User: The target is bacterial redox-active disulfide protein 2: MLIEVFGPGCAKCETLLRNAKAAVEQSGGDHAVVKISDYAAMAARGILSTPALAIDGQLKFQGKVASPTEILDLIKA
The starting antibody Fv, with VH and VL each numbered sequentially, is: VH: QVQLQQSGPELVRPGVSVKISCKGSGYTFTRGVIHWVKQSHAESLEWIGVIIPIRGKPNYNQKFKDKATMTVDISSSTAYLELARLTSEDSAIYYCARTSVTTTYISYWGQGTLVTVSS VL: DIVMTQTPKFLLVSAGDKVTITCKASQSIYKYLTWYQQKPGQSPKLLIYYASNRYTGVPDRFTGSGYGTDFTFTISTVQAEDLAVYFCQQDFSSPLTFGGGTKVEIK

The predicted pose of the binder on its target:
């Protein structure tokens, strides 16, 4: 799976990125985490509030920081 | 059903401006973003930019920053593209297209608006 | 800007043939690649999103694959109604950019 973390480099964005990497490591699966910080690209993707997280092109949430456990649950779904 | 209905074709002289409309229906207009795309030839698609209706905030491809102005009117669920100081190079089909807040890809396109700049 | 190099520009094929179109990105776009179909006189239509996912209602003969810089779009058994120009597009980085298109004609 491709885990996408959207954010322009705020503290919450960095925390979400760290939490997503932790969830991927706990999953034991072959997943990648990528950070998207280009504001125009985020807008083009329909991201209205940062930080945000998408999995394989589907936005899971925006405007909050999820825990590693919450993200792991989204990966397993 | 999502619909993006664009204004009709424009035949204009060089040096004037044109304003194209794109009316969204079948969804909540503020729960998505509107792209504008130029098609000069059958094989030439160029992204002009994207506008966020809830904020009215445009993000331009730098190539079009001095040519295009994107605006929205939330009350009428309509996006606008204004093209300034037209030349023959601006003759093209202009599309609006939508990305919803629940997907991250363009899933629906308007029918296109032909702009012809006659010399 | 990320340059999308799409090949070939033109294919003349018979019904039932396999069509293969490639798209190369000038830098990694991971899997942020979309394939569109544009039939004559129509607006673009989404076929494949995120390199390999068929959009709702898209027939199984249309497939996509790839990751990073090299992407492939395939029509396994081309049909007469598949006459169109096909485009790839990246949405990893602004400005969003399109490939130069592939015109598929059926003889």
């Amino acid at each position: 799976m491709l885990i996408e973390v959207f954010g322009p480099g705020c503290a919450k964005c960095e925390t979400l990125l760290r939490n997503a990497k932790a969830a991927v490591e706990q999953s034991g699966g072959d997943h990648a985490v990528v950070k998207i910080s280009d504001y125009a690209a985020m807008a083009a993707r329909g991201i209205l509030s940062t930080p945000a997280l998408a999995i394989d092109g589907q936005l899971k949430f925006q405007g909050k920081v999820a825990s590693p456990t919450e993200i792991l649950d989204l990966i397993k779904a | 059903q999502v619909q993006l209905q664009q204004s009709g074709p424009e035949l204009v002289r060089p040096g004037v401006s044109v304003k194209i409309s794109c009316k969204g229906s079948g969804y909540t207009f503020t729960r998505g973003v509107i792209h504008w795309v130029k098609q000069s030839h059958a094989e030439s698609l160029e992204w002009i930019g994207v506008i966020i209706p809830i904020r009215g905030k445009p993000n331009y491809n730098q190539k079009f920053k001095d040519k295009a102005t994107m605006t929205v009117d939330i009350s009428s669920s309509t996006a606008y593209l204004e093209l300034a100081r037209l030349t023959s190079e601006d003759s093209a089909i202009y599309y609006c297209a939508r990305t919803s807040v629940t997907t991250t890809y363009i899933s629906y396109w308007g029918q296109g608006t032909l702009v012809t700049v006659s010399s | 800007d990320i340059v999308m190099t799409q090949t070939p520009k033109f294919l003349l094929v018979s019904a039932g043939d396999k069509v293969t179109i490639t798209c190369k990105a000038s830098q990694s776009i991971y899997k942020y690649l979309t394939w569109y179909q544009q039939k004559p006189g129509q607006s673009p239509k989404l076929l494949i999103y995120y390199a390999s996912n068929r959009y709702t209602g898209v027939p199984d003969r249309f497939t996509g694959s790839g990751y990073g810089t090299d992407f492939t779009f395939t029509i396994s058994t081309v049909q007469a109604e598949d006459l169109a120009v096909y485009f790839c597009q990246q949405d990893f980085s602004s400005p969003l950019t399109f490939g130069g298109g592939t015109k598929v004609e059926i003889k």

Expert: Every structure and outcome here comes from computational prediction, not from a laboratory measurement.

User: What does VH T104->S do?

Expert: It gives a poorer predicted binder. VH T104, in CDR-H3, packs against target R45 and hydrogen-bonds to the backbone of target G57. Serine keeps the hydroxyl but lacks the methyl group, which may help with packing. The mutant has no reliable pose to confirm this.

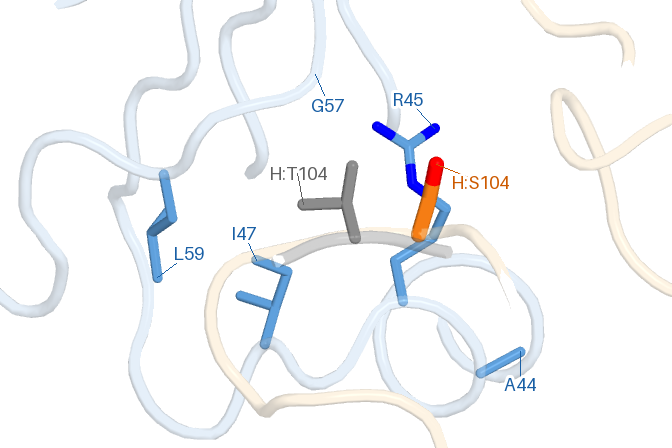
VH T104->S is overlaid on the earlier pose, with the old side chain gray, the new one orange, and target residues including R45 and G57 blue. These views use one predicted model apiece and draw its polar contacts as dashes; the text goes by what most predictions agree on, which may be fewer bonds.

User: And VH T104->W?

Expert: Predicted affinity falls. Tryptophan replaces the hydroxyl with a large ring system that may not fit between target R45 and G57, though the complex is too uncertain to show a clash. The starting sequence remains the working design.

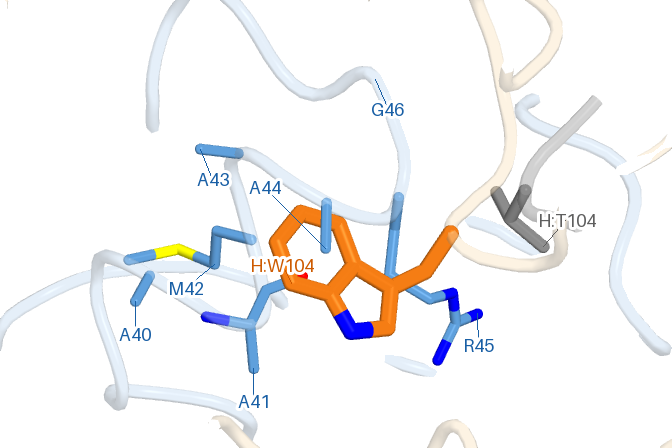
VH T104->W is overlaid on the earlier pose, with target residues A40 through G46.

User: What about VH T102->V?

Expert: This mutant is expected to be a weaker binder. VH T102 only grazes target L59, and valine has nearly the same shape, with a methyl in place of the hydroxyl. That faint contact does not explain the loss, and the mutant cannot be placed with confidence.

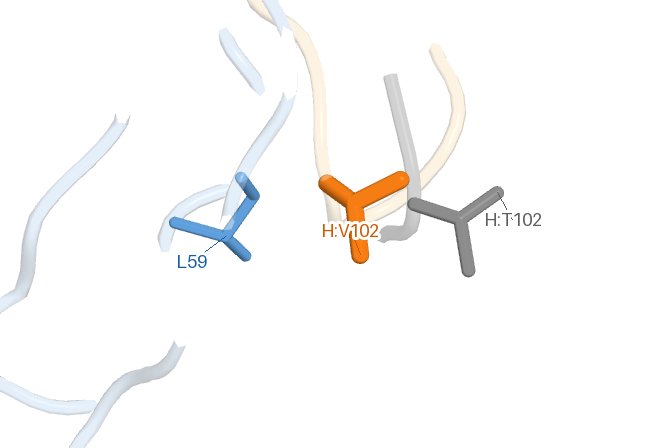
VH T102->V is overlaid on the earlier pose beside target L59.

User: How does VL Y32->N fare?

Expert: Predicted affinity rises sharply, and this becomes the working design. In CDR-L1, the tyrosine packs against target L2, E4 and R45 and hydrogen-bonds to E4. Asparagine gives up the packing but hydrogen-bonds to both E4 and R45, while VL Y49 gains a hydrogen bond to target Q58. The smaller side chain may let the antibody settle more comfortably against this charged patch.

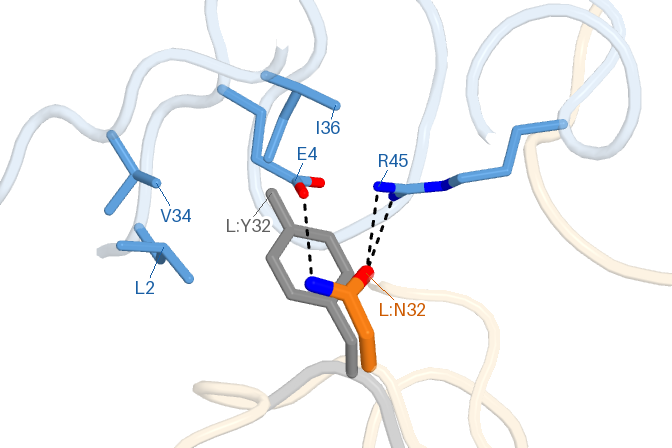
VL Y32->N is shown with target L2, E4, V34, I36 and R45.

User: On that background, what does VH T104->I do?

Expert: It is predicted to be severely damaging, and no dependable pose emerges. Isoleucine is branched like threonine, but it is larger and has no hydroxyl to offer the backbone of target G57. Either difference could matter.

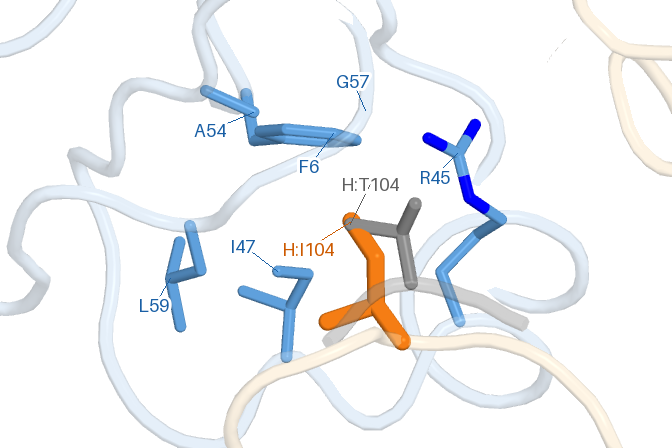
VH T104->I is shown with target residues including F6, R45, G57 and L59.

User: What happens with VH V101->Y and VL S94->N together?

Expert: The mutant is a much poorer predicted binder. In the working design, VH V101 packs against target L48, while VL S94, in CDR-L3, hydrogen-bonds to target D38 and rests against A40. Both replacements are larger and could crowd their sites, but with the pose unresolved and the substitutions combined, neither can be singled out.

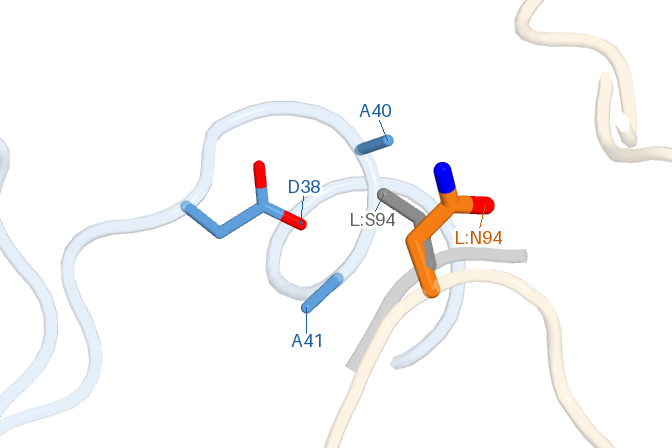
VL S94->N is shown with target D38, A40 and A41.

User: And VL S94->G alone?

Expert: It is predicted to be tolerated, with little change in affinity. The hydrogen bonds to target D38 disappear, and glycine merely brushes D38, A40 and A41. Those bonds seem to add little, perhaps because water serves the aspartate about as well. The working design keeps its serine.

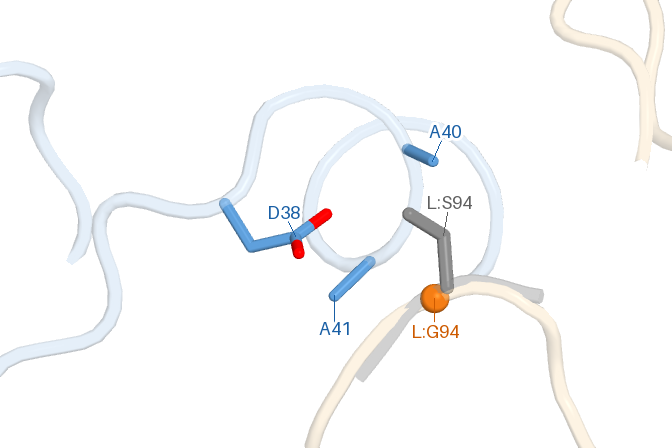
VL S94->G is shown with target D38, A40 and A41.

User: What is the effect of VH V50->I?

Expert: Predicted affinity falls. This CDR-H2 valine sits against target A43 and A44, and isoleucine extends the packing to A40. VH I52 also reaches target L48, but VH V33 loses its contact with target G46. The extra bulk may shift how the target helix is seated, so that added contact brings no better fit.

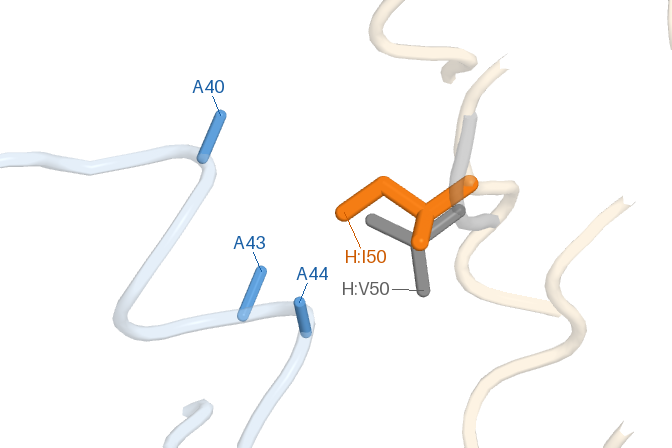
VH V50->I is shown with target A40, A43 and A44.

User: What about VH I52->L with VL F92->L?

Expert: Predicted affinity is essentially unchanged, and neither substitution is carried forward. VH L52 keeps the isoleucine's packing on target A43 and adds L48. VL L92 only skims target I36 and A41, whereas the phenylalanine packs against I36. A gain may offset a loss, or both changes may be minor.

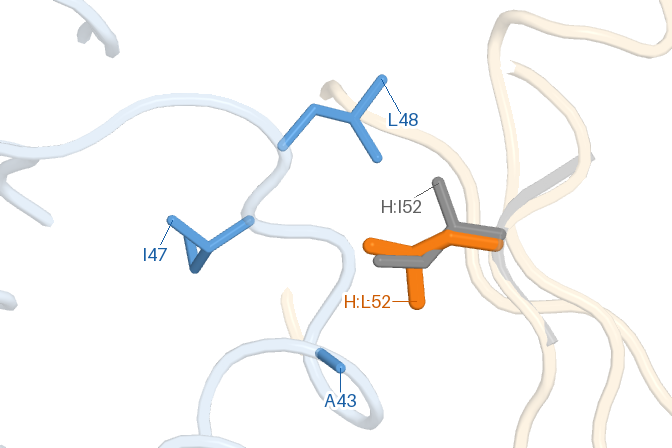
VH I52->L is shown with target A43, I47 and L48.

User: How do VH T104->I and VL S94->G behave in combination?

Expert: They yield a poorer predicted binder. VH I104 packs against target R45 and G57 but lacks the threonine's hydrogen bond to G57, and VL G94 bonds to target D38 only through its backbone. VH T99 loses its hold on target A44 and R45, and VH V101 leaves target L48, although VH I52 gains contact there. Since the glycine alone is neutral, the isoleucine is the likely cause, apparently unsettling CDR-H3.

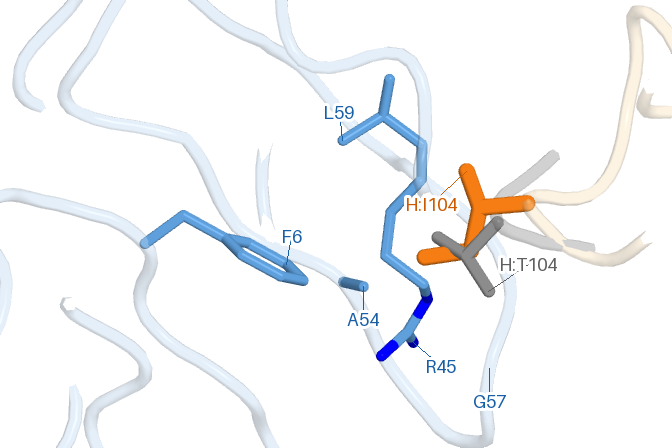
VH T104->I is shown with target F6, R45, A54, G57 and L59.

User: And VL N32->Y with VL S94->G?

Expert: Predicted affinity drops steeply, leaving no trustworthy pose. The substitution at VL 32 removes the amide that hydrogen-bonds to target E4 and R45 and restores the bulky ring. Because VL S94->G is tolerated by itself, the tyrosine probably accounts for the drop.

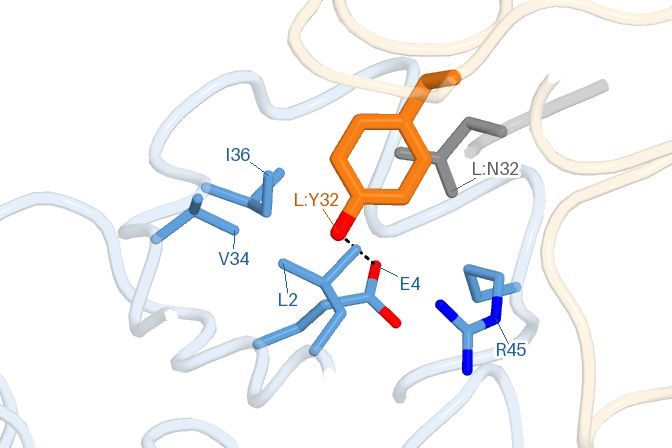
VL N32->Y is shown with target L2, E4, V34, I36 and R45.

User: What do VH T99->V and VL S93->G do together?

Expert: The pair is predicted to be advantageous, and both enter the working design. VH T99 hydrogen-bonds to the backbone of target A44 and packs on R45, whereas valine lies against target G46. VL S93 lightly touches target D38 and A41, and glycine brushes only A41. VH V101 also loses target L48, and VL S94 loses its hydrogen bonds to target D38. These mostly lost contacts do not explain the gain, and neither substitution can be credited alone.

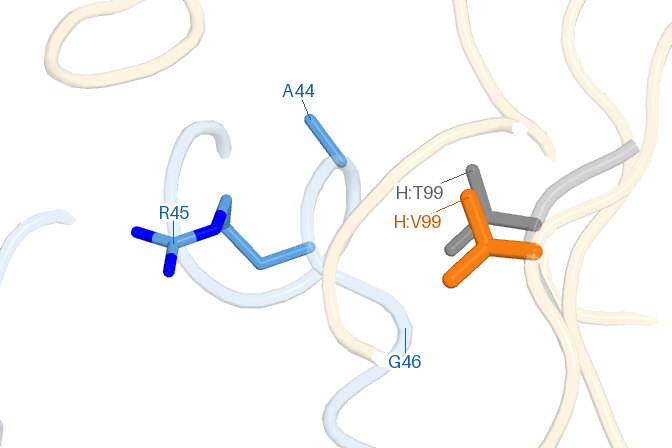
VH T99->V is shown with target A44, R45 and G46.

User: What does VL N32->I do?

Expert: The mutant is expected to be a much stronger binder and becomes the working design. Isoleucine trades the hydrogen bonds to target E4 and R45 for packing against L2 and E4. Nearby, VL K31 gains packing on target L2. VH T104 picks up target F6, and VH Y105 takes over its packing on target G57 while losing a hydrogen bond to Q58. VH V99 leaves target G46.

With isoleucine favored over asparagine, and asparagine over tyrosine, this site seems to reward a compact fit against the target's strands more than hydrogen bonding.

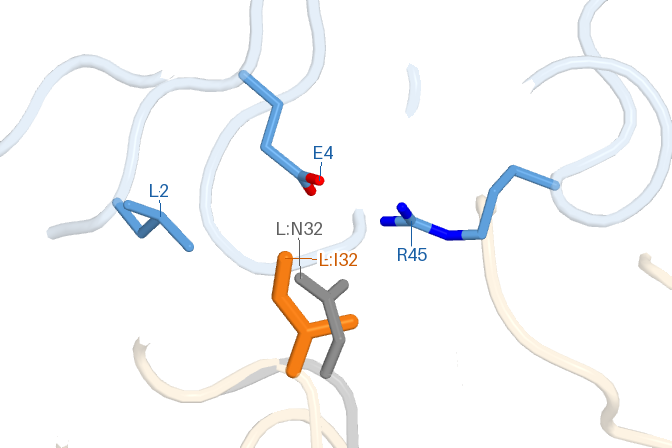
VL N32->I is shown with target L2, E4 and R45.

User: How does VH T104->V fare in this setting?

Expert: It is a poorer predicted binder. VH T104 now packs against target F6, R45 and L59, and hydrogen-bonds to R45 and G57 through both its backbone and its side chain. Valine preserves the packing and backbone bonds and adds contact with target A54 and G57, but loses the side-chain bonds. VL Y50 also loses a hydrogen bond to target R45, while VL L96 gains packing on target A44. As valine closely matches threonine in shape, the missing hydroxyl is the likely reason.

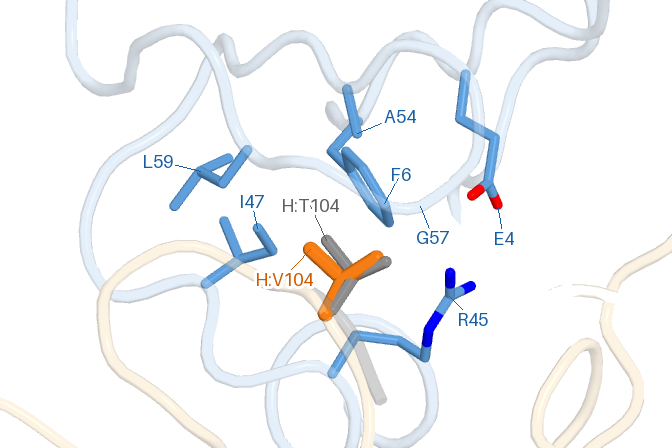
VH T104->V is shown with target residues including F6, R45, A54, G57 and L59.

User: And VH T104->V together with VL I32->Y?

Expert: This combination is predicted to be highly damaging, and its pose is unreliable. It removes the hydroxyl that bonds to target R45 and G57, and puts a large ring where isoleucine fits against target L2 and E4. The loss exceeds that from valine alone, suggesting again that tyrosine suits VL 32 poorly.

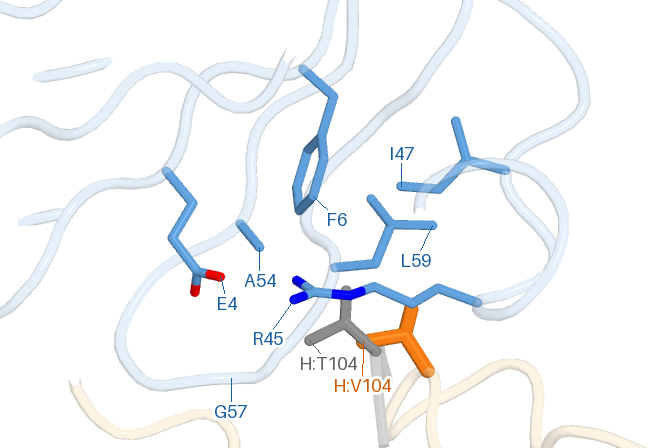
VH T104->V is shown with target residues including E4, F6, R45 and G57.

User: Which design comes out best overall?

Expert: The one carrying VH T99->V, VL Y32->I and VL S93->G. It is a far better predicted binder than the start, and its interface is modelled with confidence.

Its sequence is: VH: QVQLQQSGPELVRPGVSVKISCKGSGYTFTRGVIHWVKQSHAESLEWIGVIIPIRGKPNYNQKFKDKATMTVDISSSTAYLELARLTSEDSAIYYCARVSVTTTYISYWGQGTLVTVSS VL: DIVMTQTPKFLLVSAGDKVTITCKASQSIYKILTWYQQKPGQSPKLLIYYASNRYTGVPDRFTGSGYGTDFTFTISTVQAEDLAVYFCQQDFGSPLTFGGGTKVEIK

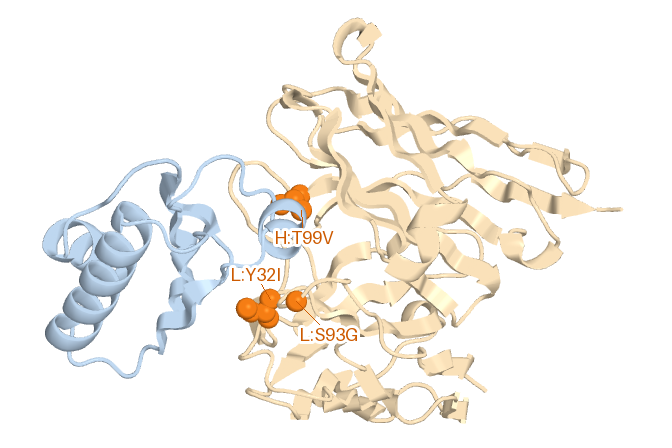
The final complex has the target in pale blue, the binder in pale orange, and side chains that differ from the start as orange spheres.

User: What does this target want from a binder?

Expert: The predictions favor polar partners around target R45, surrounded by close packing. Threonine at VH 104 appears to supply both, with a hydroxyl for target R45 and G57 and a small branched shape against F6 and L59. Serine, valine, isoleucine and tryptophan all lower predicted affinity there. In the final model, VL D91 forms a salt bridge with target R45, VL Y50 hydrogen-bonds to target E4 and R45, and VL K31 pairs with target D56, though no mutant tests these positions.

At VL 32, the predictions favor a compact hydrophobic side chain against target L2 and E4, with VL Y30 and F92 covering target V34 and I36. On the target helix, VH H35 bonds to the backbone of A44, and valine at VH 50 is preferred to isoleucine against A43 and A44. Threonine is favored over valine at VH 102, whose backbone bonds to target L59. VH V99 and VL G93 are supported only as a pair, and hydrogen bonds to target D38 look dispensable.

The changes to avoid, on these predictions, are tyrosine at VL 32, replacing either VH T102 or VH T104 with the residues tried, extra bulk at VH 50, and the combination of VH Y101 with VL N94.